Engineer: What surface does this nanobody cover on its target, a DUF1653 domain-containing protein?

The target sequence is: MQQLQIGRVYRHFKGDYYLVEALAKDSESGEPCVIYRKLYGDGGLWVRPLAMFLSKVDREKYPDAEQEYRFALQDIPSAAGHE

The starting binder is: QVQLVETGGGLVQPGGSLRLSCTASGFTLNDHENRWVRQAPGKGLEWLSGIEPGSSTATYADSVKGRFTISRDNAKNTLYLQMNSLQPDDTAVYFCAAFRRTYKGGKKKKKIHDYWGQGTQVTVSS

A model of the two together, with the target as the first chain:
């Protein structure tokens, strides 16, 4: 299982950036869901099943996608990493 | 050359106030979505506030609503975060960020160009 990293920024393969804020469970199904925030627009929250969040890009629909996974973990500079 | 630089952090007593500044070079903040986020010791990033391009409309996380105020001075190309009623839980490195969408390749795909500052330390000592 690819491990979700809470408190980290992910890039969606279509170019949008998101902050993963929590992992929660669906109260009816018990399935784990990712709670993530848009880093654009109104800063609203989204929810998606964990398995879907960690899934690969559908290459038949998106043959030109530049990343393998739908959401890719980003190496955002730390407080000490300014150059 | 593109740069965001945060200043104004420091040590403050509980209940105190600080104003953070974030000055952009190489691009115009007013053309971007502007954000403040923070990272407390040993924790992940937390979104705090945002202000929209060409607007004074602001949004806030519930944890800071009523205590923090985001603003932008377009003449100085500078984003501010006024922080009041600070508590030890507000101790963190504070980052500003700027985002702008473009559409790539003639397809209906969007790309966000992101710029992040280096962060400024805020310490609230009880």
């Amino acid at each position: 299982m690819q491990q979700l990293q809470i408190g980290r920024v992910y890039r969606h393969f279509k170019g949008d950036y998101y902050l993963v804020e929590a992992l929660a469970k669906d109260s009816e199904s018990g399935e784990p869901c990712v709670i993530y925030r848009k880093l654009y627009g109104d800063g609203g929250l989204w929810v998606r099943p964990l398995a879907m969040f960690l899934s690969k890009v559908d290459r038949e629909k998106y043959p030109d996608a530049e990343q393998e996974y739908r959401f890719a973990l980003q190496d955002i500079p730390s407080a000490a990493g300014h150059e | 050359q593109v740069q965001l630089v945060e200043t104004g952090g420091g040590l403050v007593q509980p209940g105190g106030s600080l104003r953070l500044s974030c000055t952009a070079s190489g691009f115009t903040l007013n053309d971007h979505e502007n954000r403040w986020v923070r990272q407390a010791p040993g924790k992940g990033l937390e979104w705090l506030s945002g202000i929209e391009p060409g607007s004074s409309t602001a949004t806030y996380a519930d944890s800071v609503k009523g205590r923090f105020t985001i603003s932008r001075d377009n003449a100085k190309n500078t984003l501010y975060l006024q922080m009041n009623s600070l508590q030890p839980d507000d101790t963190a490195v504070y980052f500003c960020a700027a985002f702008r969408r473009t559409y790539k390749g003639g397809k209906k795909k969007k790309k966000i160009h992101d710029y992040w500052g280096q962060g400024t330390q805020v310490t609230v000592s009880s």

Analyst: A patch of strands and neighbouring loops, including the end of the target chain. The structures and every change in binding are predictions, not measurements. Numbering is sequential along each chain, with no antibody scheme.

Engineer: Would K104H, in the binder's CDR3, hurt how it sticks?

Analyst: The start has no reliable pose, so its contacts are unknown. No real effect is predicted. The variant cannot be placed either, and the start remains the current lead.

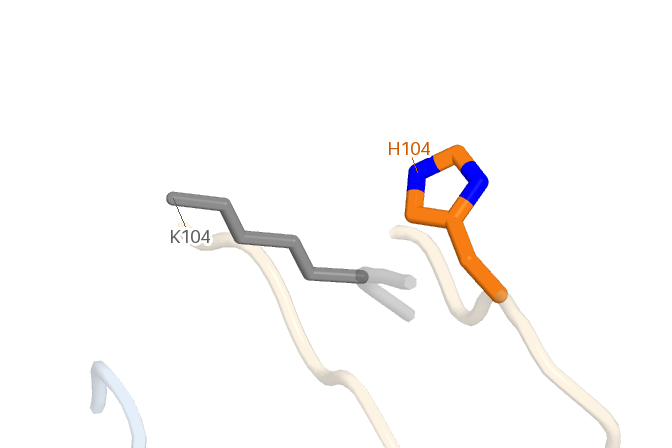
K104H is shown with the old binder laid onto the new pose, the old side chain gray and the new orange; target residues, blue elsewhere, are too distant to draw. Throughout, dashed lines are the polar contacts of just the one model drawn; some don't hold up in repeat predictions, and the text doesn't count them.

Engineer: Does K110P, also in CDR3, improve affinity?

Analyst: No, predicted affinity is steady. The pose stays uncertain, and the proline is not kept.

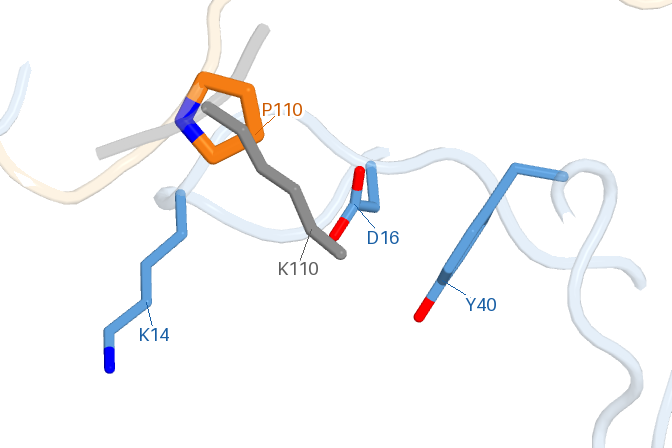
K110P is shown with target K14, D16 and Y40.

Engineer: Is the binder worse after K111Q, next door?

Analyst: No, it is expected to bind about the same. Removing this charge settles no pose, so the start stays.

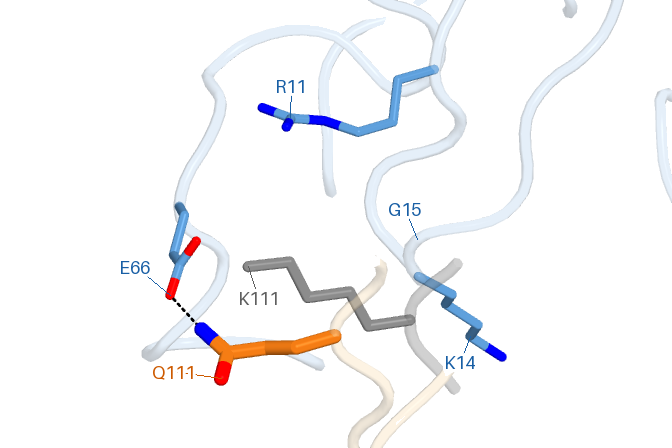
K111Q is shown with target R11, K14, G15 and E66.

Engineer: What is the verdict on K107V+D114R in CDR3: help, hindrance or neither?

Analyst: A predicted hindrance. Without a trustworthy pose, contacts cannot explain it.

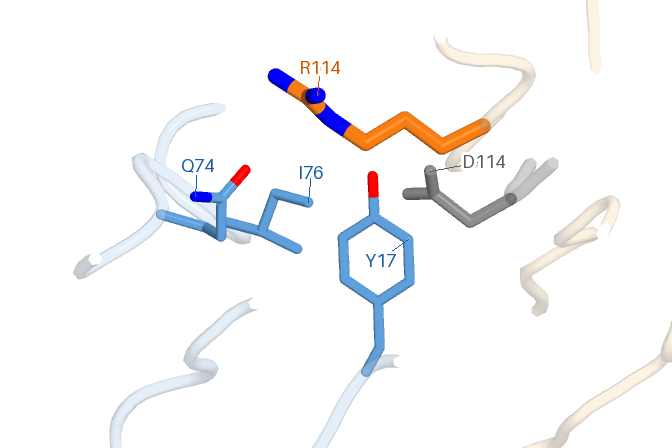
D114R is shown with target Y17, Q74 and I76.

Engineer: Is the CDR3 variant K104N+K111L stronger or weaker than the current lead?

Analyst: Weaker, as modelled. Its placement is again unresolved, and neither substitution is kept.

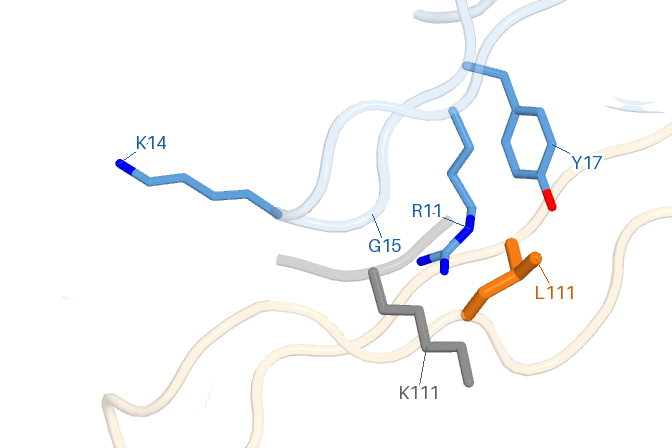
K111L is shown with target R11, K14, G15 and Y17.

Engineer: Would E33D, in CDR1, hurt binding?

Analyst: E33 has no contacts that can be assigned. The substitution is predicted to help greatly, actually, and gives the new lead. A definite pose appears, with D33 against target Y40 and hydrogen-bonded to the target's G41 backbone. The charge is unchanged, so the shorter side chain probably fits this loop better.

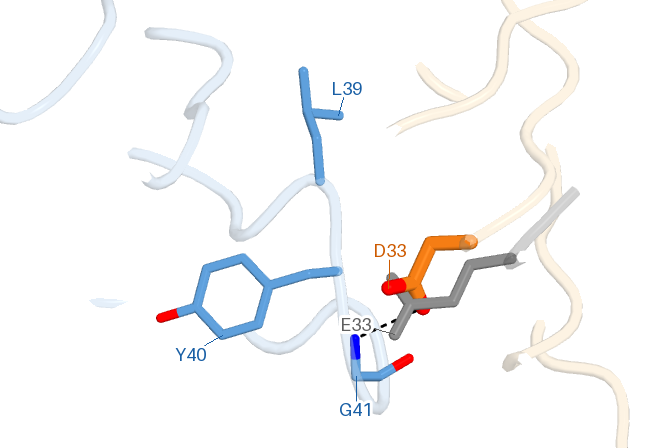
E33D is shown with target L39, Y40 and G41.

Engineer: Does F99I+K110L+D114L, all in CDR3, improve affinity?

Analyst: F99 rests on target Y17 and L39, D114 rests on Y17, and K110 has no lasting partner. Predicted affinity improves, and all three carry forward. The pose shifts: I99 keeps L39, L114 meets target Y17 and I76, and L110 stays free. Binder L45 gains target L19, while binder V93 loses target A79. Leucine plausibly suits the hydrophobic patch at 114 better than aspartate, though no substitution is isolated.

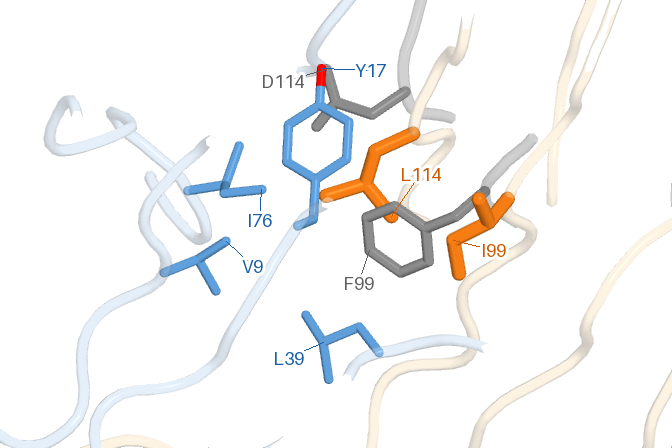
D114L and F99I are shown with target V9, Y17, L39 and I76.

Engineer: Is the binder worse after R35D+E52N+Y115H?

Analyst: R35, in CDR1, lies against target Y40 and hydrogen-bonds to the Y40 and G41 backbone. E52, in CDR2, touches G41, and Y115, in CDR3, has no stable contact. The variant is predicted to bind worse. D35 only grazes target L39, N52 bonds to the G41 backbone, and H115 stays free. An acid near backbone carbonyls may be unfavorable, but the blame cannot be divided.

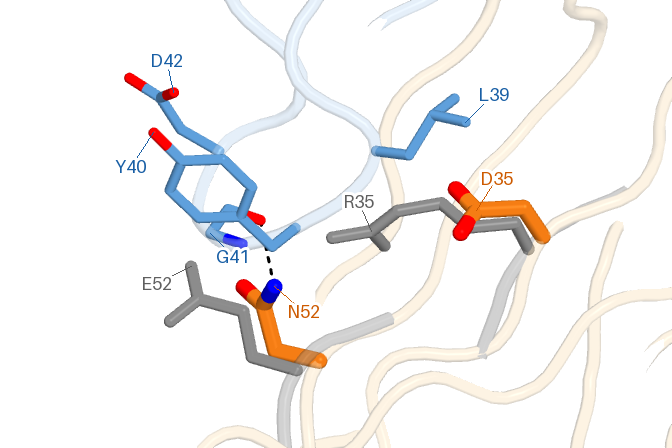
R35D and E52N are shown with target L39, Y40, G41 and D42.

Engineer: Is E52I+R101G+L114F a help, a hindrance or neither?

Analyst: E52 touches target G41, R101 in CDR3 forms a salt bridge with target D16, and L114 sits on target Y17 and I76. A large hindrance is predicted, and no dependable pose remains. Losing the salt bridge, loosening the loop with glycine or crowding position 114 could each contribute.

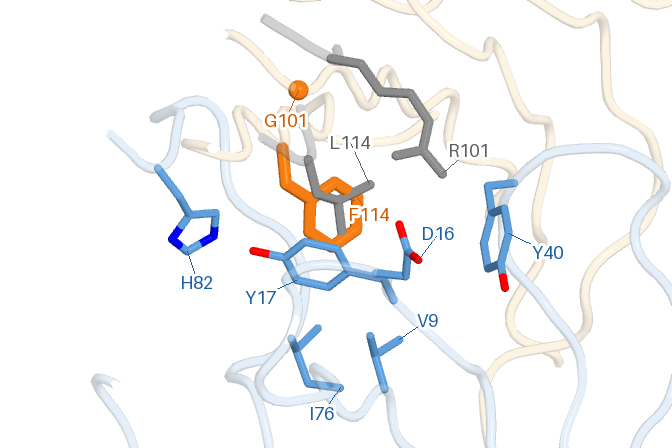
L114F and R101G are shown with target D16, Y17, Y40, I76 and H82.

Engineer: Is R35N stronger or weaker than the current lead?

Analyst: It replaces the arginine bonded to target Y40 and G41. The prediction is stronger, so N35 is kept. It hydrogen-bonds to the target's L39 backbone, and binder I99 gains target Y17. A smaller, neutral residue may be easier to bury here than a charged one.

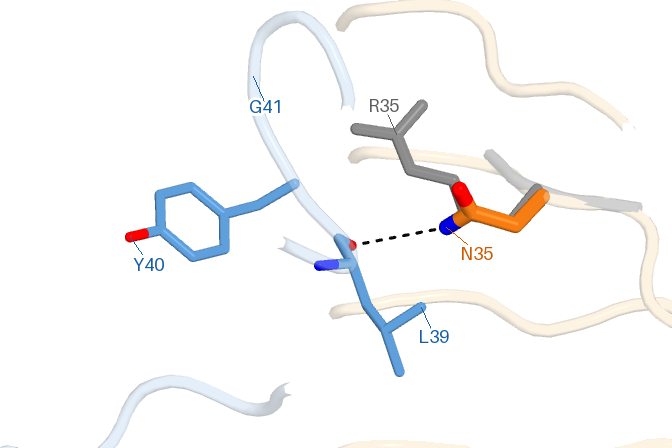
R35N is shown with target L39, Y40 and G41.

Engineer: Would N35E hurt, given that bond to L39?

Analyst: Yes, it is predicted to hurt. E35 merely brushes target L39 and Y40, and binder I99 loses target Y17. Glutamate cannot donate a hydrogen bond to a backbone carbonyl, and its charge is probably costly here.

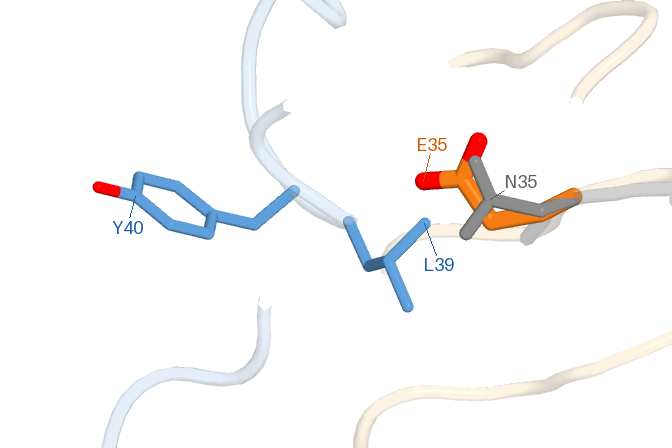
N35E is shown with target L39 and Y40.

Engineer: Does N35Q, replacing the same asparagine, improve affinity?

Analyst: No, computed affinity holds steady, so N35 stays. Q35 keeps the backbone bond and leans on target L39, while binder W47 gains target G43. Either neutral amide seems acceptable, which points to charge rather than length as glutamate's problem.

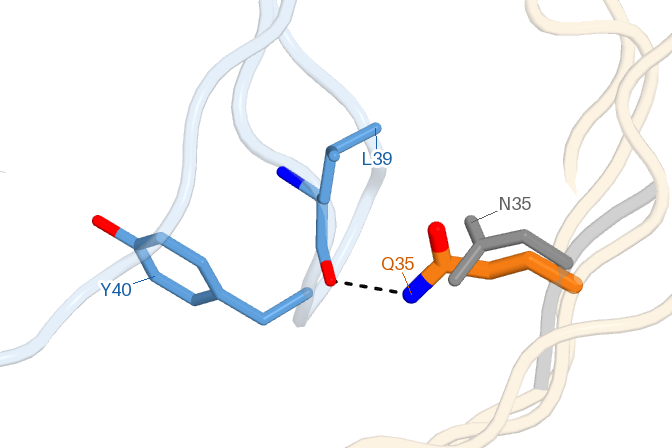
N35Q is shown with target L39 and Y40.

Engineer: E52 touches target G41. Is the binder worse after E52H?

Analyst: Yes, it is modelled to bind worse. Yet H52 bonds to the G41 backbone and contacts target G41 and D42, so the contacts do not explain the drop.

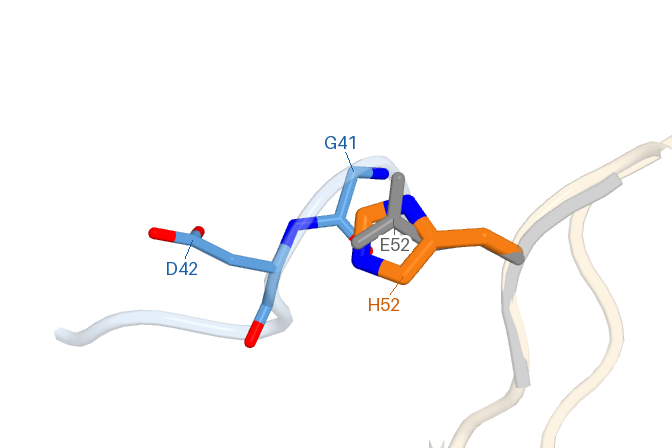
E52H is shown with target G41 and D42.

Engineer: And E52M, at that same contact: help, hindrance or neither?

Analyst: Neither, really, in the prediction, and E52 stays. M52 still rests on target G41, suggesting that this contact needs no negative charge.

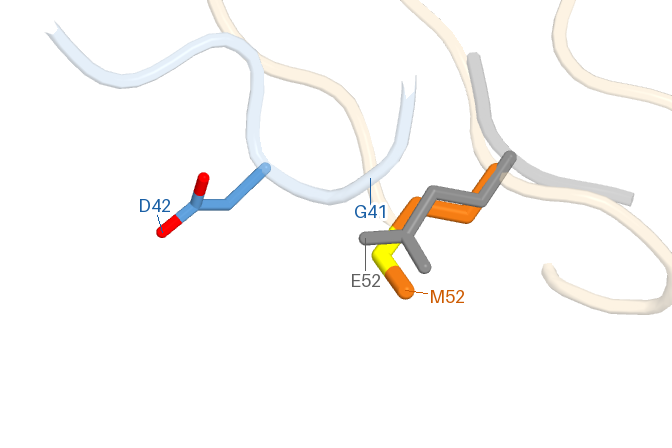
E52M is shown with target G41 and D42.

Engineer: Is N35V+I112V stronger or weaker than the current lead?

Analyst: N35 bonds to target L39, and I112, in CDR3, covers target G15 and Y17. The pair is predicted to be stronger and becomes the lead. V35 has no persistent contact, while V112 adds target D16. Binder W47 gains target G43, R101 gains target Y40, and L114 forms a backbone-to-backbone hydrogen bond with target H82, although I99 loses Y17. The valines may let neighbours settle closer, but neither earns the credit alone.

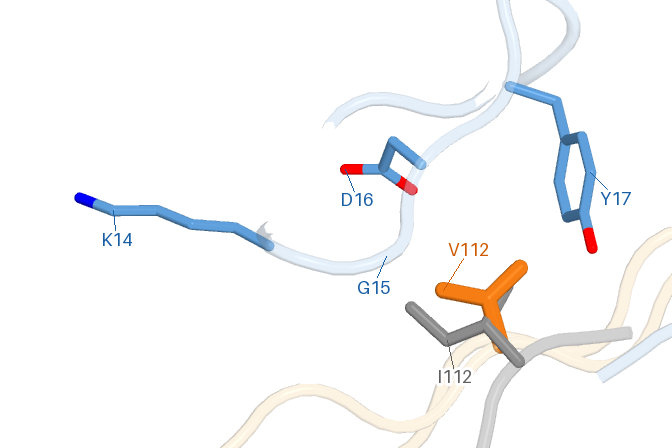
I112V is shown with target K14, G15, D16 and Y17.

Engineer: Would D33G+R101K hurt how it sticks?

Analyst: D33 holds target Y40 and G41, and R101 holds target D16 and Y40. The pair is predicted to hurt badly. G33 scarcely reaches Y40, and K101 only skims D16 and Y40. The pose moves: binder L45 and W47 gain target I76 and L39 respectively, but V112 loses D16 and L114 loses its H82 bond. Glycine offers no side chain, and lysine may not replace arginine's flat, branched tip, though their shares are unknown.

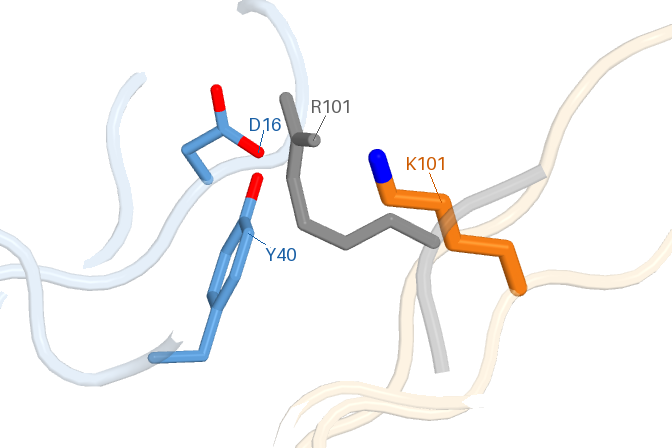
R101K is shown with target D16 and Y40.

Engineer: Does L110K+V112I+L114D improve affinity?

Analyst: L110 grazes target K14 and D16, V112 covers target G15, D16 and Y17, and L114 meets target Y17, I76 and H82. Predicted affinity drops. K110 and I112 make no lasting contact, and D114 touches and hydrogen-bonds to Y17 but loses I76 and H82. Binder L45, W47 and I99 gain target P77, L39 and Y17 respectively, apparently too little to offset the lost CDR3 packing.

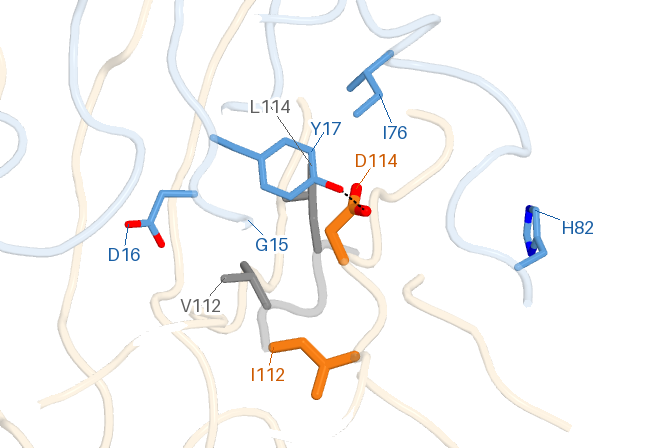
L114D and V112I are shown with target G15, D16, Y17, I76 and H82.

Engineer: Is the binder worse after D33L+K111Y+H113N?

Analyst: D33 engages target Y40 and G41, K111 is free, and H113, in CDR3, touches target E83. The variant is expected to bind worse. L33 lies on target L39 and Y40 without the G41 bond, while Y111 and N113 only brush target E83 and G81 respectively. Binder W47 loses target G43, and T59 loses its packing and hydrogen bond with target D42. Hydrophobic contact may be a poor substitute for polar anchoring on this loop, though all three substitutions could matter.

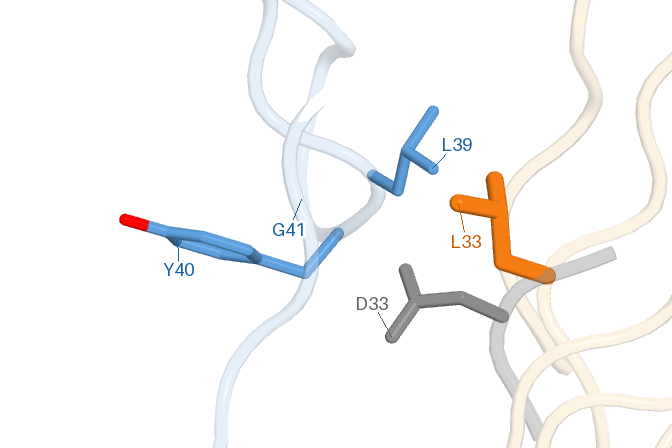
D33L is shown with target L39, Y40 and G41.

Engineer: Y115 now rests on target G81. Is Y115T a help, a hindrance or neither?

Analyst: Neither, by prediction, so the lead stands. T115 has no stable partner, binder H113 loses target E83, and L114 loses its bond to target H82. These contacts at the chain's end seem to contribute little.

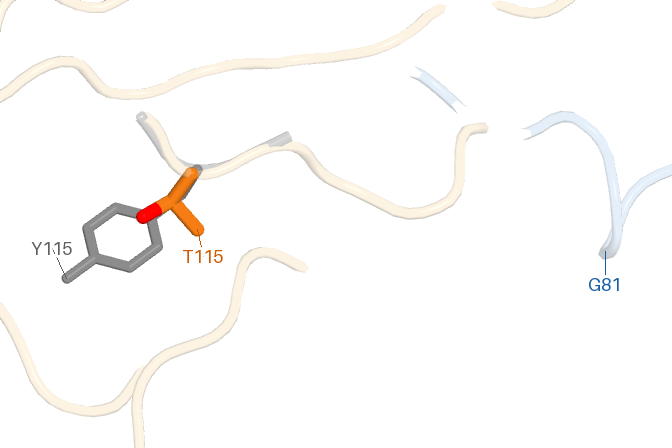
Y115T is shown with target G81.

Engineer: Which design comes out best overall?

Analyst: The one carrying E33D+R35V+F99I+K110L+I112V+D114L. It is predicted to bind far better than the start, with a confidently modelled interface.

Its sequence is: QVQLVETGGGLVQPGGSLRLSCTASGFTLNDHDNVWVRQAPGKGLEWLSGIEPGSSTATYADSVKGRFTISRDNAKNTLYLQMNSLQPDDTAVYFCAAIRRTYKGGKKKLKVHLYWGQGTQVTVSS

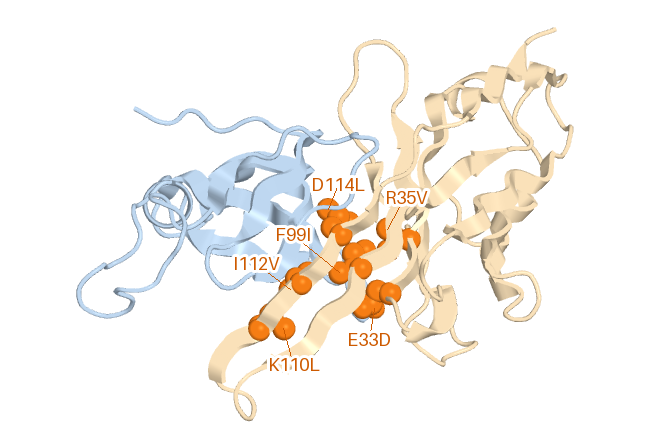
The final complex is shown with the target pale blue, the binder pale orange and side chains that differ from the start as orange spheres.

Engineer: What does this target want from a binder?

Analyst: Most clearly, the predictions favor aspartate over glutamate at binder position 33, against target Y40 and G41. At 35 they favor a neutral side chain: asparagine, glutamine or, alongside V112, valine. Position 52 accepts glutamate or methionine against target G41.

In CDR3, they favor arginine at 101 for target D16 and Y40, a compact valine at 112 over target G15 to Y17, and leucine at 114 on target Y17 and I76. Those preferences come from combined substitutions, so they are less certain. Unvaried binder residues complete the interface: T59 in CDR2 holds target D42, while in the framework L45 meets target G7 and L19, W47 meets R37 and G43, F95 meets P77, and W116 meets V9, I76 and P77.

The predictions argue against an acid at 35, histidine at 52, and combinations that give up D33, R101 or L114, even when new contacts appear elsewhere.